Mutations in a minibinder for a bacterial Gfo/Idh/MocA-like oxidoreductase domain

The target is a Gfo/Idh/MocA-like oxidoreductase C-terminal domain-containing protein from Bacteria.

Target sequence: MAEGKPIISSSGMRFAKEFAPYHGATHEFGALRTVFATMAKKWETYGIHALESIYPIVGPGFVSVRNTGTYERNVVHLKHSRGIDVVITTTADQIGGSGFITLAGTEGGVTLRSQDTYTAFKAQLESYVGFLRTGTPPVPFAQTRELMQLVIAGIESREAGGAEILLSSFGA

Starting binder, 67 residues: GRITLEDVLDKHGRRAERAERNKHPFNAYIAAYIDDDGNRYIIVEFFDADDDSEVIEFEVTPEELNQ

This is the structural model for those sequences.
Amino acid sequence: MAEGKPIISSSGMRFAKEFAPYHGATHEFGALRTVFATMAKKWETYGIHALESIYPIVGPGFVSVRNTGTYERNVVHLKHSRGIDVVITTTADQIGGSGFITLAGTEGGVTLRSQDTYTAFKAQLESYVGFLRTGTPPVPFAQTRELMQLVIAGIESREAGGAEILLSSFGA
Amino acid sequence: GRITLEDVLDKHGRRAERAERNKHPFNAYIAAYIDDDGNRYIIVEFFDADDDSEVIEFEVTPEELNQ
Repeated sequence: MAEGKPIISSSGMRFAKEFAPYHGATHEFGALRTVFATMAKKWETYGIHALESIYPIVGPGFVSVRNTGTYERNVVHLKHSRGIDVVITTTADQIGGSGFITLAGTEGGVTLRSQDTYTAFKAQLESYVGFLRTGTPPVPFAQTRELMQLVIAGIESREAGGAEILLSSFGA
Repeated sequence: GRITLEDVLDKHGRRAERAERNKHPFNAYIAAYIDDDGNRYIIVEFFDADDDSEVIEFEVTPEELNQ
């Protein structure tokens, strides 16, 4: 049995080649304003996959989360310090649409779909082999911590009737 | 025998194809660690929509690290 502390893996969605051209760069959109993503199943178990799909695009710096949905049908509004509104849904009985994202900005937009899951998984695996080779984590720990906070905040907001949860509330 | 990176890629392909045929979501998590003796491991967990999951832990050899 492994005795080390595993690094929490990102979803294969983070490594989708269809999304990679938009990581950290939104020049063709001007200022990015709105991001939509959908995912099947529950926020607790699959919300991270939607988050991981868009997180390399918008980057760290989320400030709050509000979930006005239900356990079975989450509707999560996440506010980013760069003035971006991110809306993610997770729907327990959804079959289609998982891995679709929409990016909209002041000078353009696009709707993308993760399609080549093999290439995404291979890139994910190669990134972790790269970590073993070089010691450089595939995802900085601070970003993993923020992603976990976003998942938790979405649960807390839903359980509090849709109250806005500030990420600063997780700090001391 | 020994599980290789190629074995894991093949298994992903087979499970992803099965999930697509059944119209279920499919995903994977990957983690990595180095033990006290310097051996390097990868852990992969595959998730299917119908609660079928599989965890694979395997050592990555020096040769595989240099590919």

Every structure and every effect described here is computed; no experiment has tested any of them.

Leu9, in the binder's first helix, touches the target's Tyr118, Phe121, Lys122 and Leu125, while Ala32, on its first strand, touches Phe131 and Leu132. Is predicted binding to the target worse or better with p.Leu9Met and p.Ala32Arg together?

Much worse, by prediction, so the starting design remains the running best. The model settles on no reliable placement for either new side chain. A long, charged arginine probably suits the apolar Phe131 and Leu132 poorly, but the pair can't be split into separate effects.

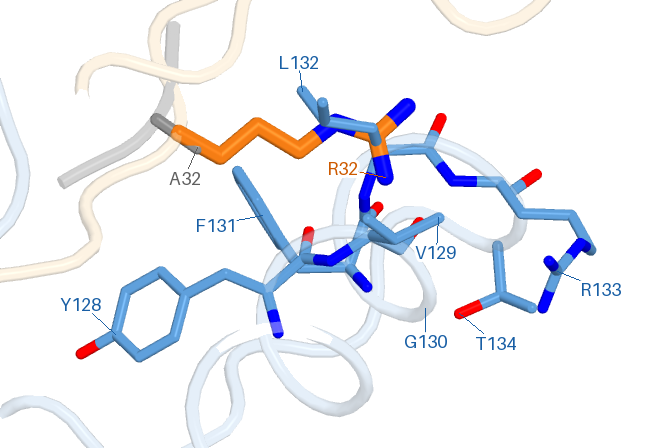
Close-up of p.Ala32Arg laid onto the earlier design's pose, near target residues Phe131 and Leu132, with the old side chain gray, the new one orange and the target blue. The close-ups each come from a single predicted structure, whose polar contacts are dashed; a bond that most other predictions lack is treated as absent in the text.

My supervisor asked me to check the next one, so I would be grateful for your help: Ala32 touches the target's Phe131 and Leu132, and is the p.Ala32Ile version predicted to be a better binder than the running best?

No, it is predicted to be a poorer binder, and alanine stays. Ile32 has no dependable modelled position. Isoleucine is apolar, so charge can't be the problem here; its extra bulk may be.

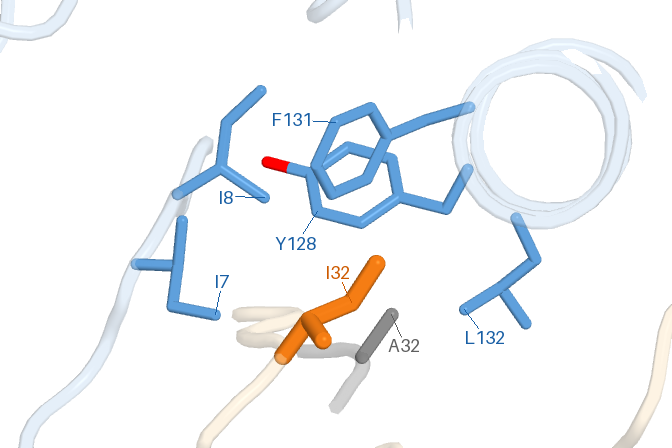
Close-up of p.Ala32Ile near target residues Ile7, Ile8, Phe131 and Leu132.

Back to Leu9, which meets the target's Tyr118, Phe121, Lys122 and Leu125. Would you kindly tell me whether the p.Leu9Ile variant is a gain or a loss for binding, in your view?

Seemingly a loss, according to the prediction, so leucine is kept. The model can't place Ile9 with confidence. Both side chains are apolar and equal in size, so the difference may lie in their shape, with isoleucine branching closer to the backbone.

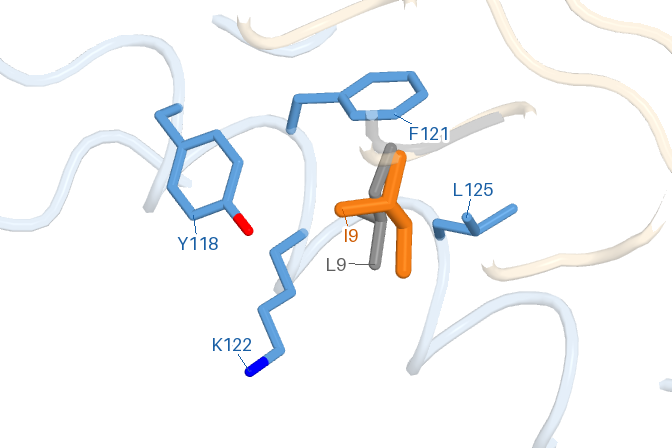
Close-up of p.Leu9Ile near target residues Tyr118, Phe121, Lys122 and Leu125.

Ile30, on the first strand, pairs backbone to backbone with the target's Ser9, and its side chain reaches Phe121, Gln124, Leu125 and Tyr128. I would like to ask, if you don't mind, whether p.Ile30Phe is bad news for the predicted binding of the binder.

Yes, it's predicted to be bad news, and Ile30 stays. No trustworthy pose emerges for Phe30. The larger aromatic ring may simply be too big for this spot.

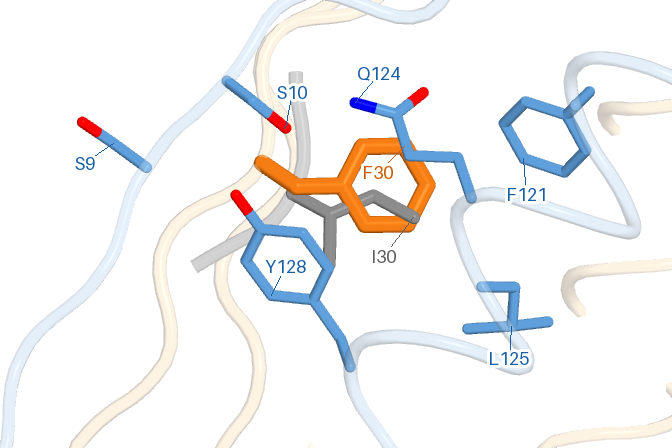
Close-up of p.Ile30Phe near target residues Ser9, Phe121, Gln124, Leu125 and Tyr128.

His12, one helical turn on from Leu9, touches the target's Thr117 and Phe121. For the p.His12Phe variant, what is the direction of any predicted change in binding?

Upward, and strongly: binding is predicted to improve a great deal, and this design becomes the running best. Phe12 keeps both contacts and adds Tyr118, though Asn27 loses its hydrogen bond to the target's His49. A likely reason is that an apolar aromatic ring suits Tyr118 and Phe121 better than the more polar histidine.

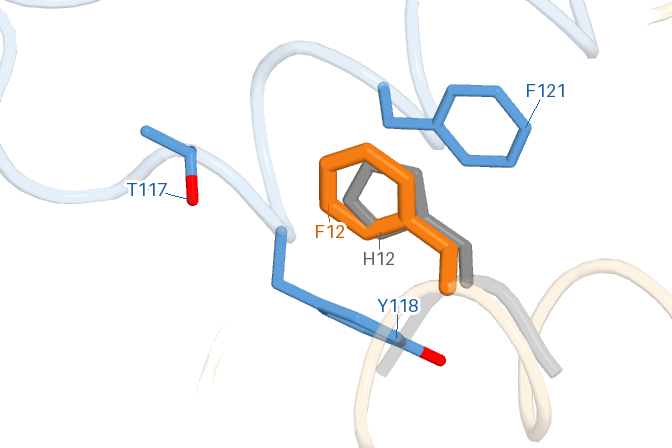
Close-up of p.His12Phe near target residues Thr117, Tyr118 and Phe121.

With Phe12 in place, consider Phe47, on the second strand, which lies against the target's Tyr46 and His49. Is predicted binding worse or better with p.Phe47Leu?

Worse, the model says, so Phe47 stays. Leu47 gains a hydrogen bond from its backbone to Tyr46 and still touches that residue, but loses His49. The smaller side chain, lacking an aromatic ring, probably covers less of the target.

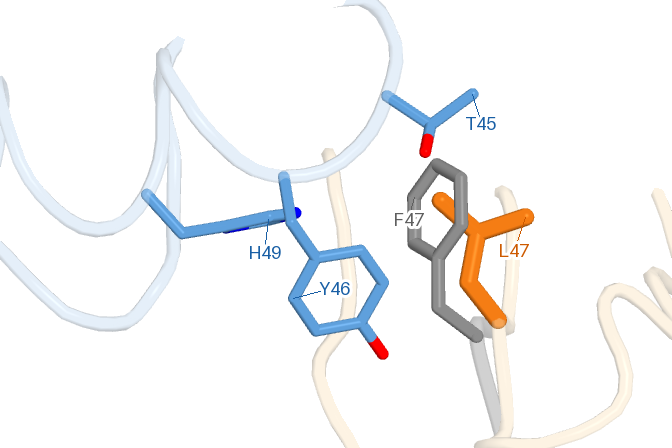
Close-up of p.Phe47Leu near target residues Thr45, Tyr46 and His49.

Ile34, at the end of the first strand, makes only marginal contact with the target's Lys5 and Leu132. Could you help me check whether the p.Ile34Trp version is predicted to be a better binder than the running best?

No, the two are predicted to be about on par, and the mutation isn't carried forward. Trp34 now rests against Phe131 and Leu132, while Asn27 newly touches Met13 and Tyr33 touches Ile7. The contacts don't explain why these additions bring no predicted gain.

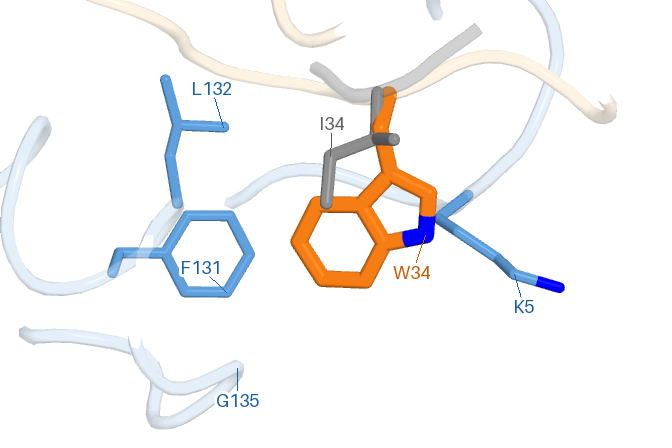
Close-up of p.Ile34Trp near target residues Lys5, Phe131 and Leu132.

Phe47 again, beside the target's Tyr46 and His49, but this time with a larger replacement. Would p.Phe47Trp be a gain or a loss for binding, in your view?

Seemingly a loss, and a large one by prediction, so phenylalanine remains. Trp47 has no pose the model can stand behind. Since tryptophan is also aromatic, its greater size is the likelier trouble.

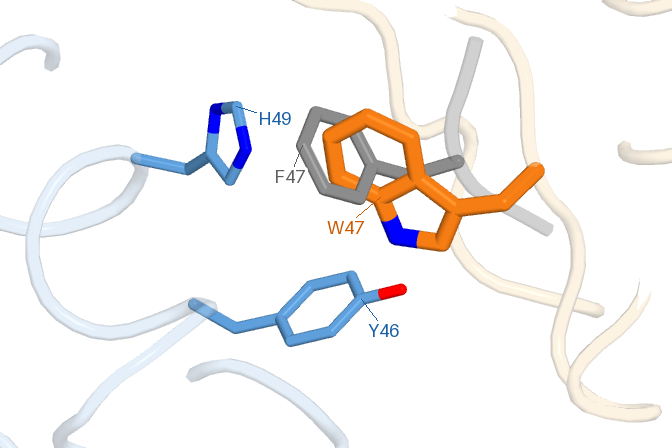
Close-up of p.Phe47Trp laid onto the earlier design's pose, near target residues Tyr46 and His49.

Phe12 touches the target's Thr117, Tyr118 and Phe121; Tyr29, on the first strand, hydrogen-bonds to Ser9 and lies along Ser9, Ser10 and Ser11. May I ask whether p.Phe12His with p.Tyr29Asp is bad news for predicted binding?

Yes, bad news is what the model expects, and neither mutation is kept. His12 loses Tyr118, Asp29 has only faint contacts around Ser10, Ser11, Gly12, His49 and Gln124, and Leu65 loses its backbone hydrogen bond to Arg133. The small, charged aspartate probably covers less than tyrosine, but the two mutations' shares can't be separated.

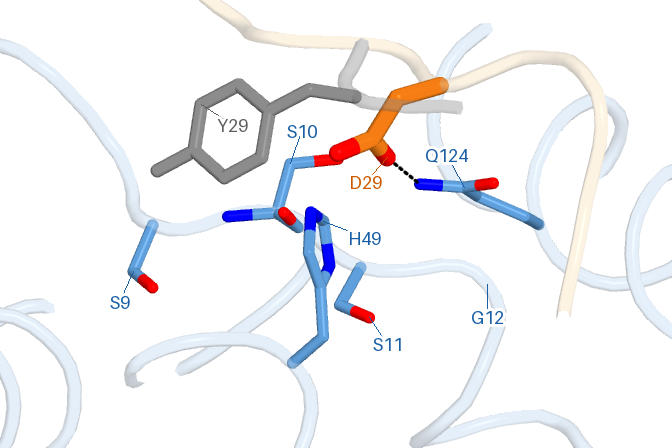
Close-up of p.Tyr29Asp near target residues Ser9, Ser10, Ser11, Gly12, His49 and Gln124.

Ile34 only grazes the target's Lys5 and Leu132, and Ala49, in a loop, offers a backbone hydrogen bond to Lys41. For p.Ile34Met plus p.Ala49Gln, which way does predicted binding move?

Downward: binding is predicted to deteriorate, and the running best is unchanged. Met34 grazes Gly4 and Lys5, while Gln49 keeps the backbone bond and adds side-chain contact with Lys41. Nothing in these contacts clearly accounts for the loss.

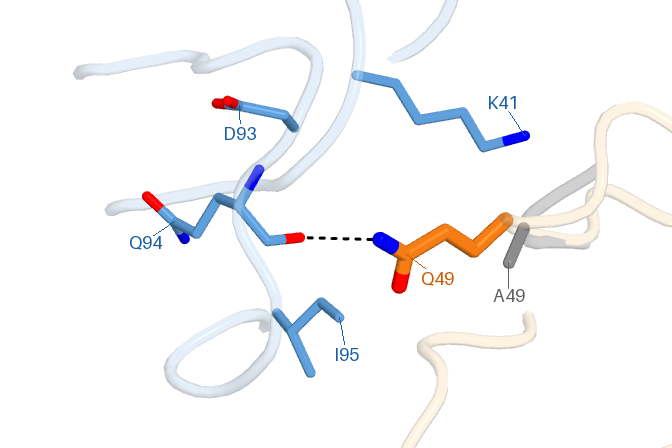
Close-up of p.Ala49Gln near target residues Lys41, Asp93, Gln94 and Ile95.

Gly13, in the first helix, has only slight contact with the target's Tyr118, and Val44, on the second strand, touches Phe121. Is binding expected to be worse or better with p.Gly13Gln and p.Val44Leu?

Much worse, on the model's reckoning, so both original residues stay. Neither new side chain is placed reliably. Both are larger than what they replace, and crowding is a possible reason, though which mutation matters more is unknown.

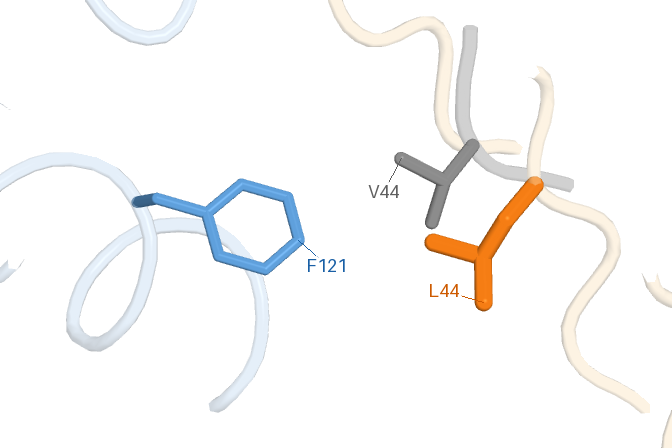
Close-up of p.Val44Leu near target residue Phe121.

Val44 and its neighbor on the target, Phe121, return here, together with Ala28, which also touches Phe121 and pairs backbone to backbone with Gly12. Is the version with p.Ala28His and p.Val44Met predicted to be a better binder than the running best?

No, it is predicted to be a far poorer binder, and it is set aside. The modelled positions of His28 and Met44 are both unreliable. Added bulk may again be the difficulty, with the two effects still entangled.

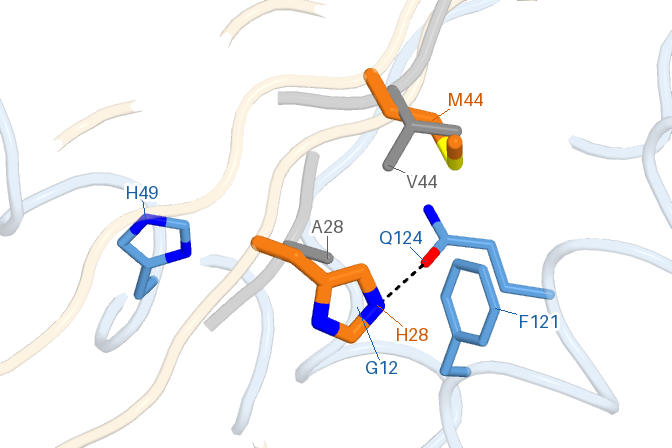
Close-up of p.Ala28His and p.Val44Met near target residues Gly12, His49, Phe121 and Gln124.

Phe47 lies against the target's Tyr46 and His49, whereas Asp50, in a loop, has no lasting contact with the target. Does p.Phe47Ala with p.Asp50Tyr look like a gain or a loss for binding?

Seemingly a loss, as predicted, so the running best stands. Ala47 keeps only a backbone hydrogen bond to Tyr46, and Tyr50 finds no steady partner. Pro25 gains Ser98 and Asn27 gains Met13 and a hydrogen bond to Tyr46, but Ala49 loses its bond to Lys41. Losing the large aromatic side chain at 47 is a plausible cause, though not an isolated one.

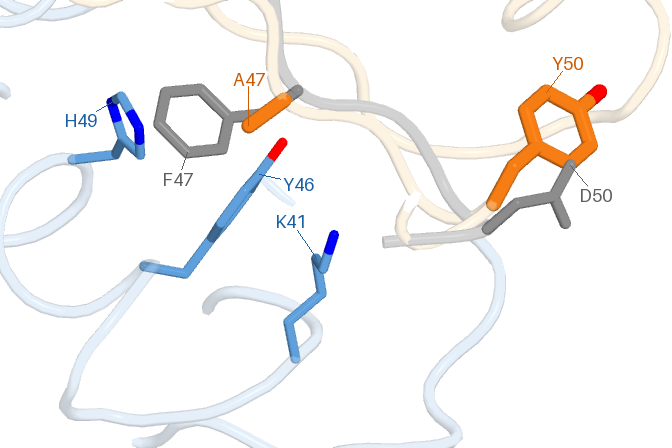
Close-up of p.Phe47Ala and p.Asp50Tyr near target residues Lys41, Tyr46 and His49.

Arg40, on the second strand, touches the target's Leu132 and hydrogen-bonds to its backbone; Val60, in a loop, touches Leu132 too. Would p.Arg40Tyr with p.Val60Leu be bad news for predicted binding?

Yes, very bad news by prediction, and both residues stay as they were. The model commits to no position for Tyr40 or Leu60. Tyrosine lacks arginine's charge and length, which may cost the hydrogen bond, but the blame can't be assigned to either mutation.

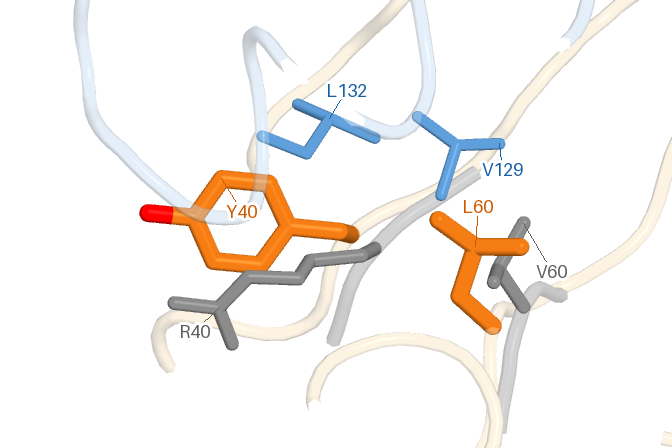
Close-up of p.Arg40Tyr and p.Val60Leu near target residues Val129 and Leu132.

In the running best, Leu9 touches the target's Phe121, Lys122 and Leu125. For the p.Leu9Phe variant, what direction does predicted binding take?

Downward, and steeply, so Leu9 is retained. Phe9 gets no convincing pose. The aromatic ring that helps at position 12 is probably too large here.

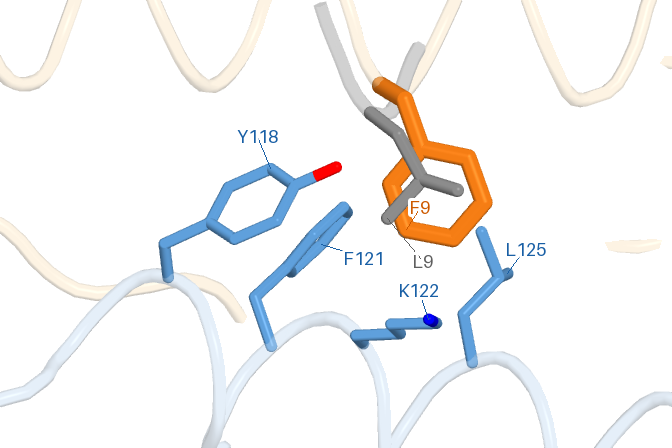
Close-up of p.Leu9Phe near target residues Tyr118, Phe121, Lys122 and Leu125.

Tyr29 hydrogen-bonds to the target's Ser9 and touches Ser9, Ser10 and Ser11, while Ile42, on the second strand, touches Leu125 and Leu132. Is predicted binding worse or better with p.Tyr29Met and p.Ile42Leu?

Much better, the model predicts, and this design becomes the running best. Met29 gives up Ser9 and its hydrogen bond but meets Ser10, Ser11, Ile48 and His49; Leu42 trades Leu125 for Tyr128 and keeps Leu132. Nearby, Lys23 gains a backbone pairing with Gly96, Pro25 gains Ser98 and Asn27 gains Met13. Apolar methionine probably suits Ile48, but the credit belongs to the pair.

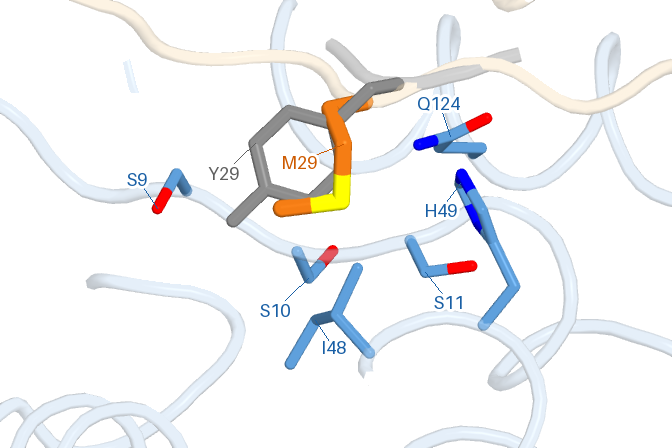
Close-up of p.Tyr29Met near target residues Ser9, Ser10, Ser11, Ile48 and His49.

Ala16, late in the first helix, only brushes the target's Thr117. Would you check for me whether the p.Ala16Leu version is predicted to be a better binder than the running best?

No, a poorer one by prediction, so alanine stays. Leu16 does make firmer contact with Thr117 and Tyr118, yet Leu9 loses Tyr118 and Lys23 loses its pairing with Gly96. The larger side chain's own contacts may not repay those losses.

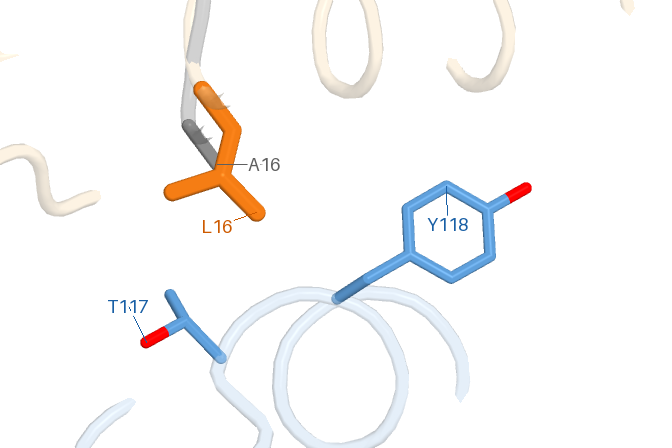
Close-up of p.Ala16Leu near target residues Thr117 and Tyr118.

Ala28 pairs with the target's Gly12, touches Phe121 and has a backbone hydrogen bond to Gln124; Ile30 pairs with Ser10 and touches Phe121, Gln124, Leu125 and Tyr128. In your view, is p.Ala28Ser with p.Ile30Val a gain or a loss for binding?

Seemingly a loss, on the prediction, and neither mutation is adopted. Ser28 keeps its three partners, but Val30 no longer reaches Phe121 or Leu125. Elsewhere, Leu5 loses Leu125, Lys23 loses Gly96 and Pro25 loses Ser98. Valine's smaller size probably explains its shorter reach, though the serine's share is unknown.

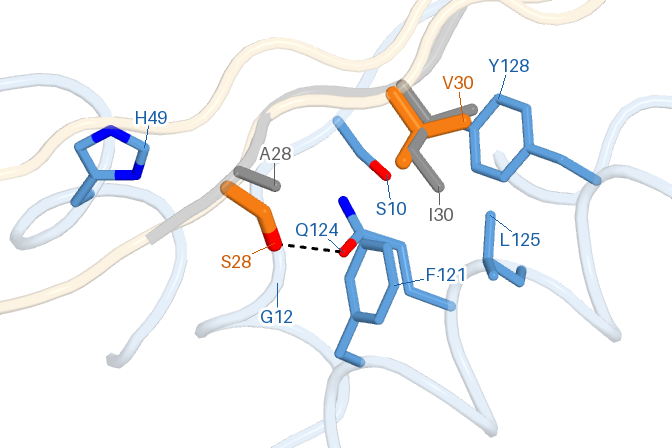
Close-up of p.Ala28Ser and p.Ile30Val near target residues Gly12, Phe121, Gln124, Leu125 and Tyr128.

Which design is the overall best by prediction? It is the starting binder with p.His12Phe, p.Tyr29Met and p.Ile42Leu, predicted to bind far better than the start.

Final binder: GRITLEDVLDKFGRRAERAERNKHPFNAMIAAYIDDDGNRYLIVEFFDADDDSEVIEFEVTPEELNQ

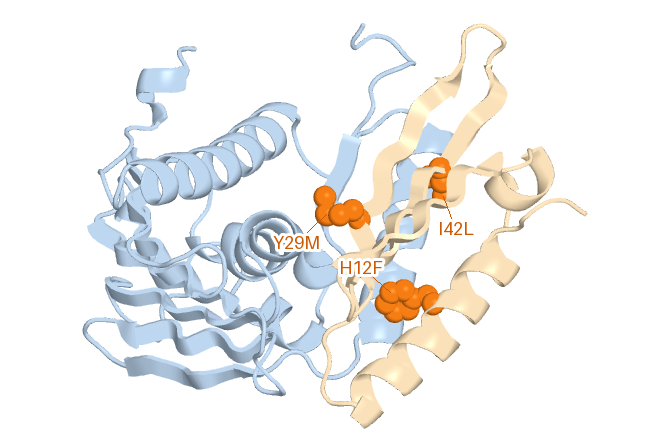
The whole final complex, with the target pale blue, the binder pale orange and the side chains that differ from the start shown as orange spheres.

What, then, does this target want from a binder? The predictions favor an apolar first helix against the target's Tyr118, Phe121 and Leu125: leucine at 9, where isoleucine and phenylalanine both fare worse, and phenylalanine at 12. On the first strand they favor isoleucine at 30 and small alanine at 32. Methionine at 29 and leucine at 42 are favored as a pair, with their separate merits unresolved. Phenylalanine at 47 looks best matched to Tyr46 and His49, since leucine falls short and tryptophan does worse still.

What is best avoided? The predictions speak against extra bulk at 16 and 32, even when it is apolar, and against assuming that more contact means better binding: tryptophan at 34 adds contacts without a predicted gain. Changes at 13, 28, 40, 44, 49 and 60 were tried only in pairs that did worse, so keeping the original residues there is the cautious choice, not a proven rule.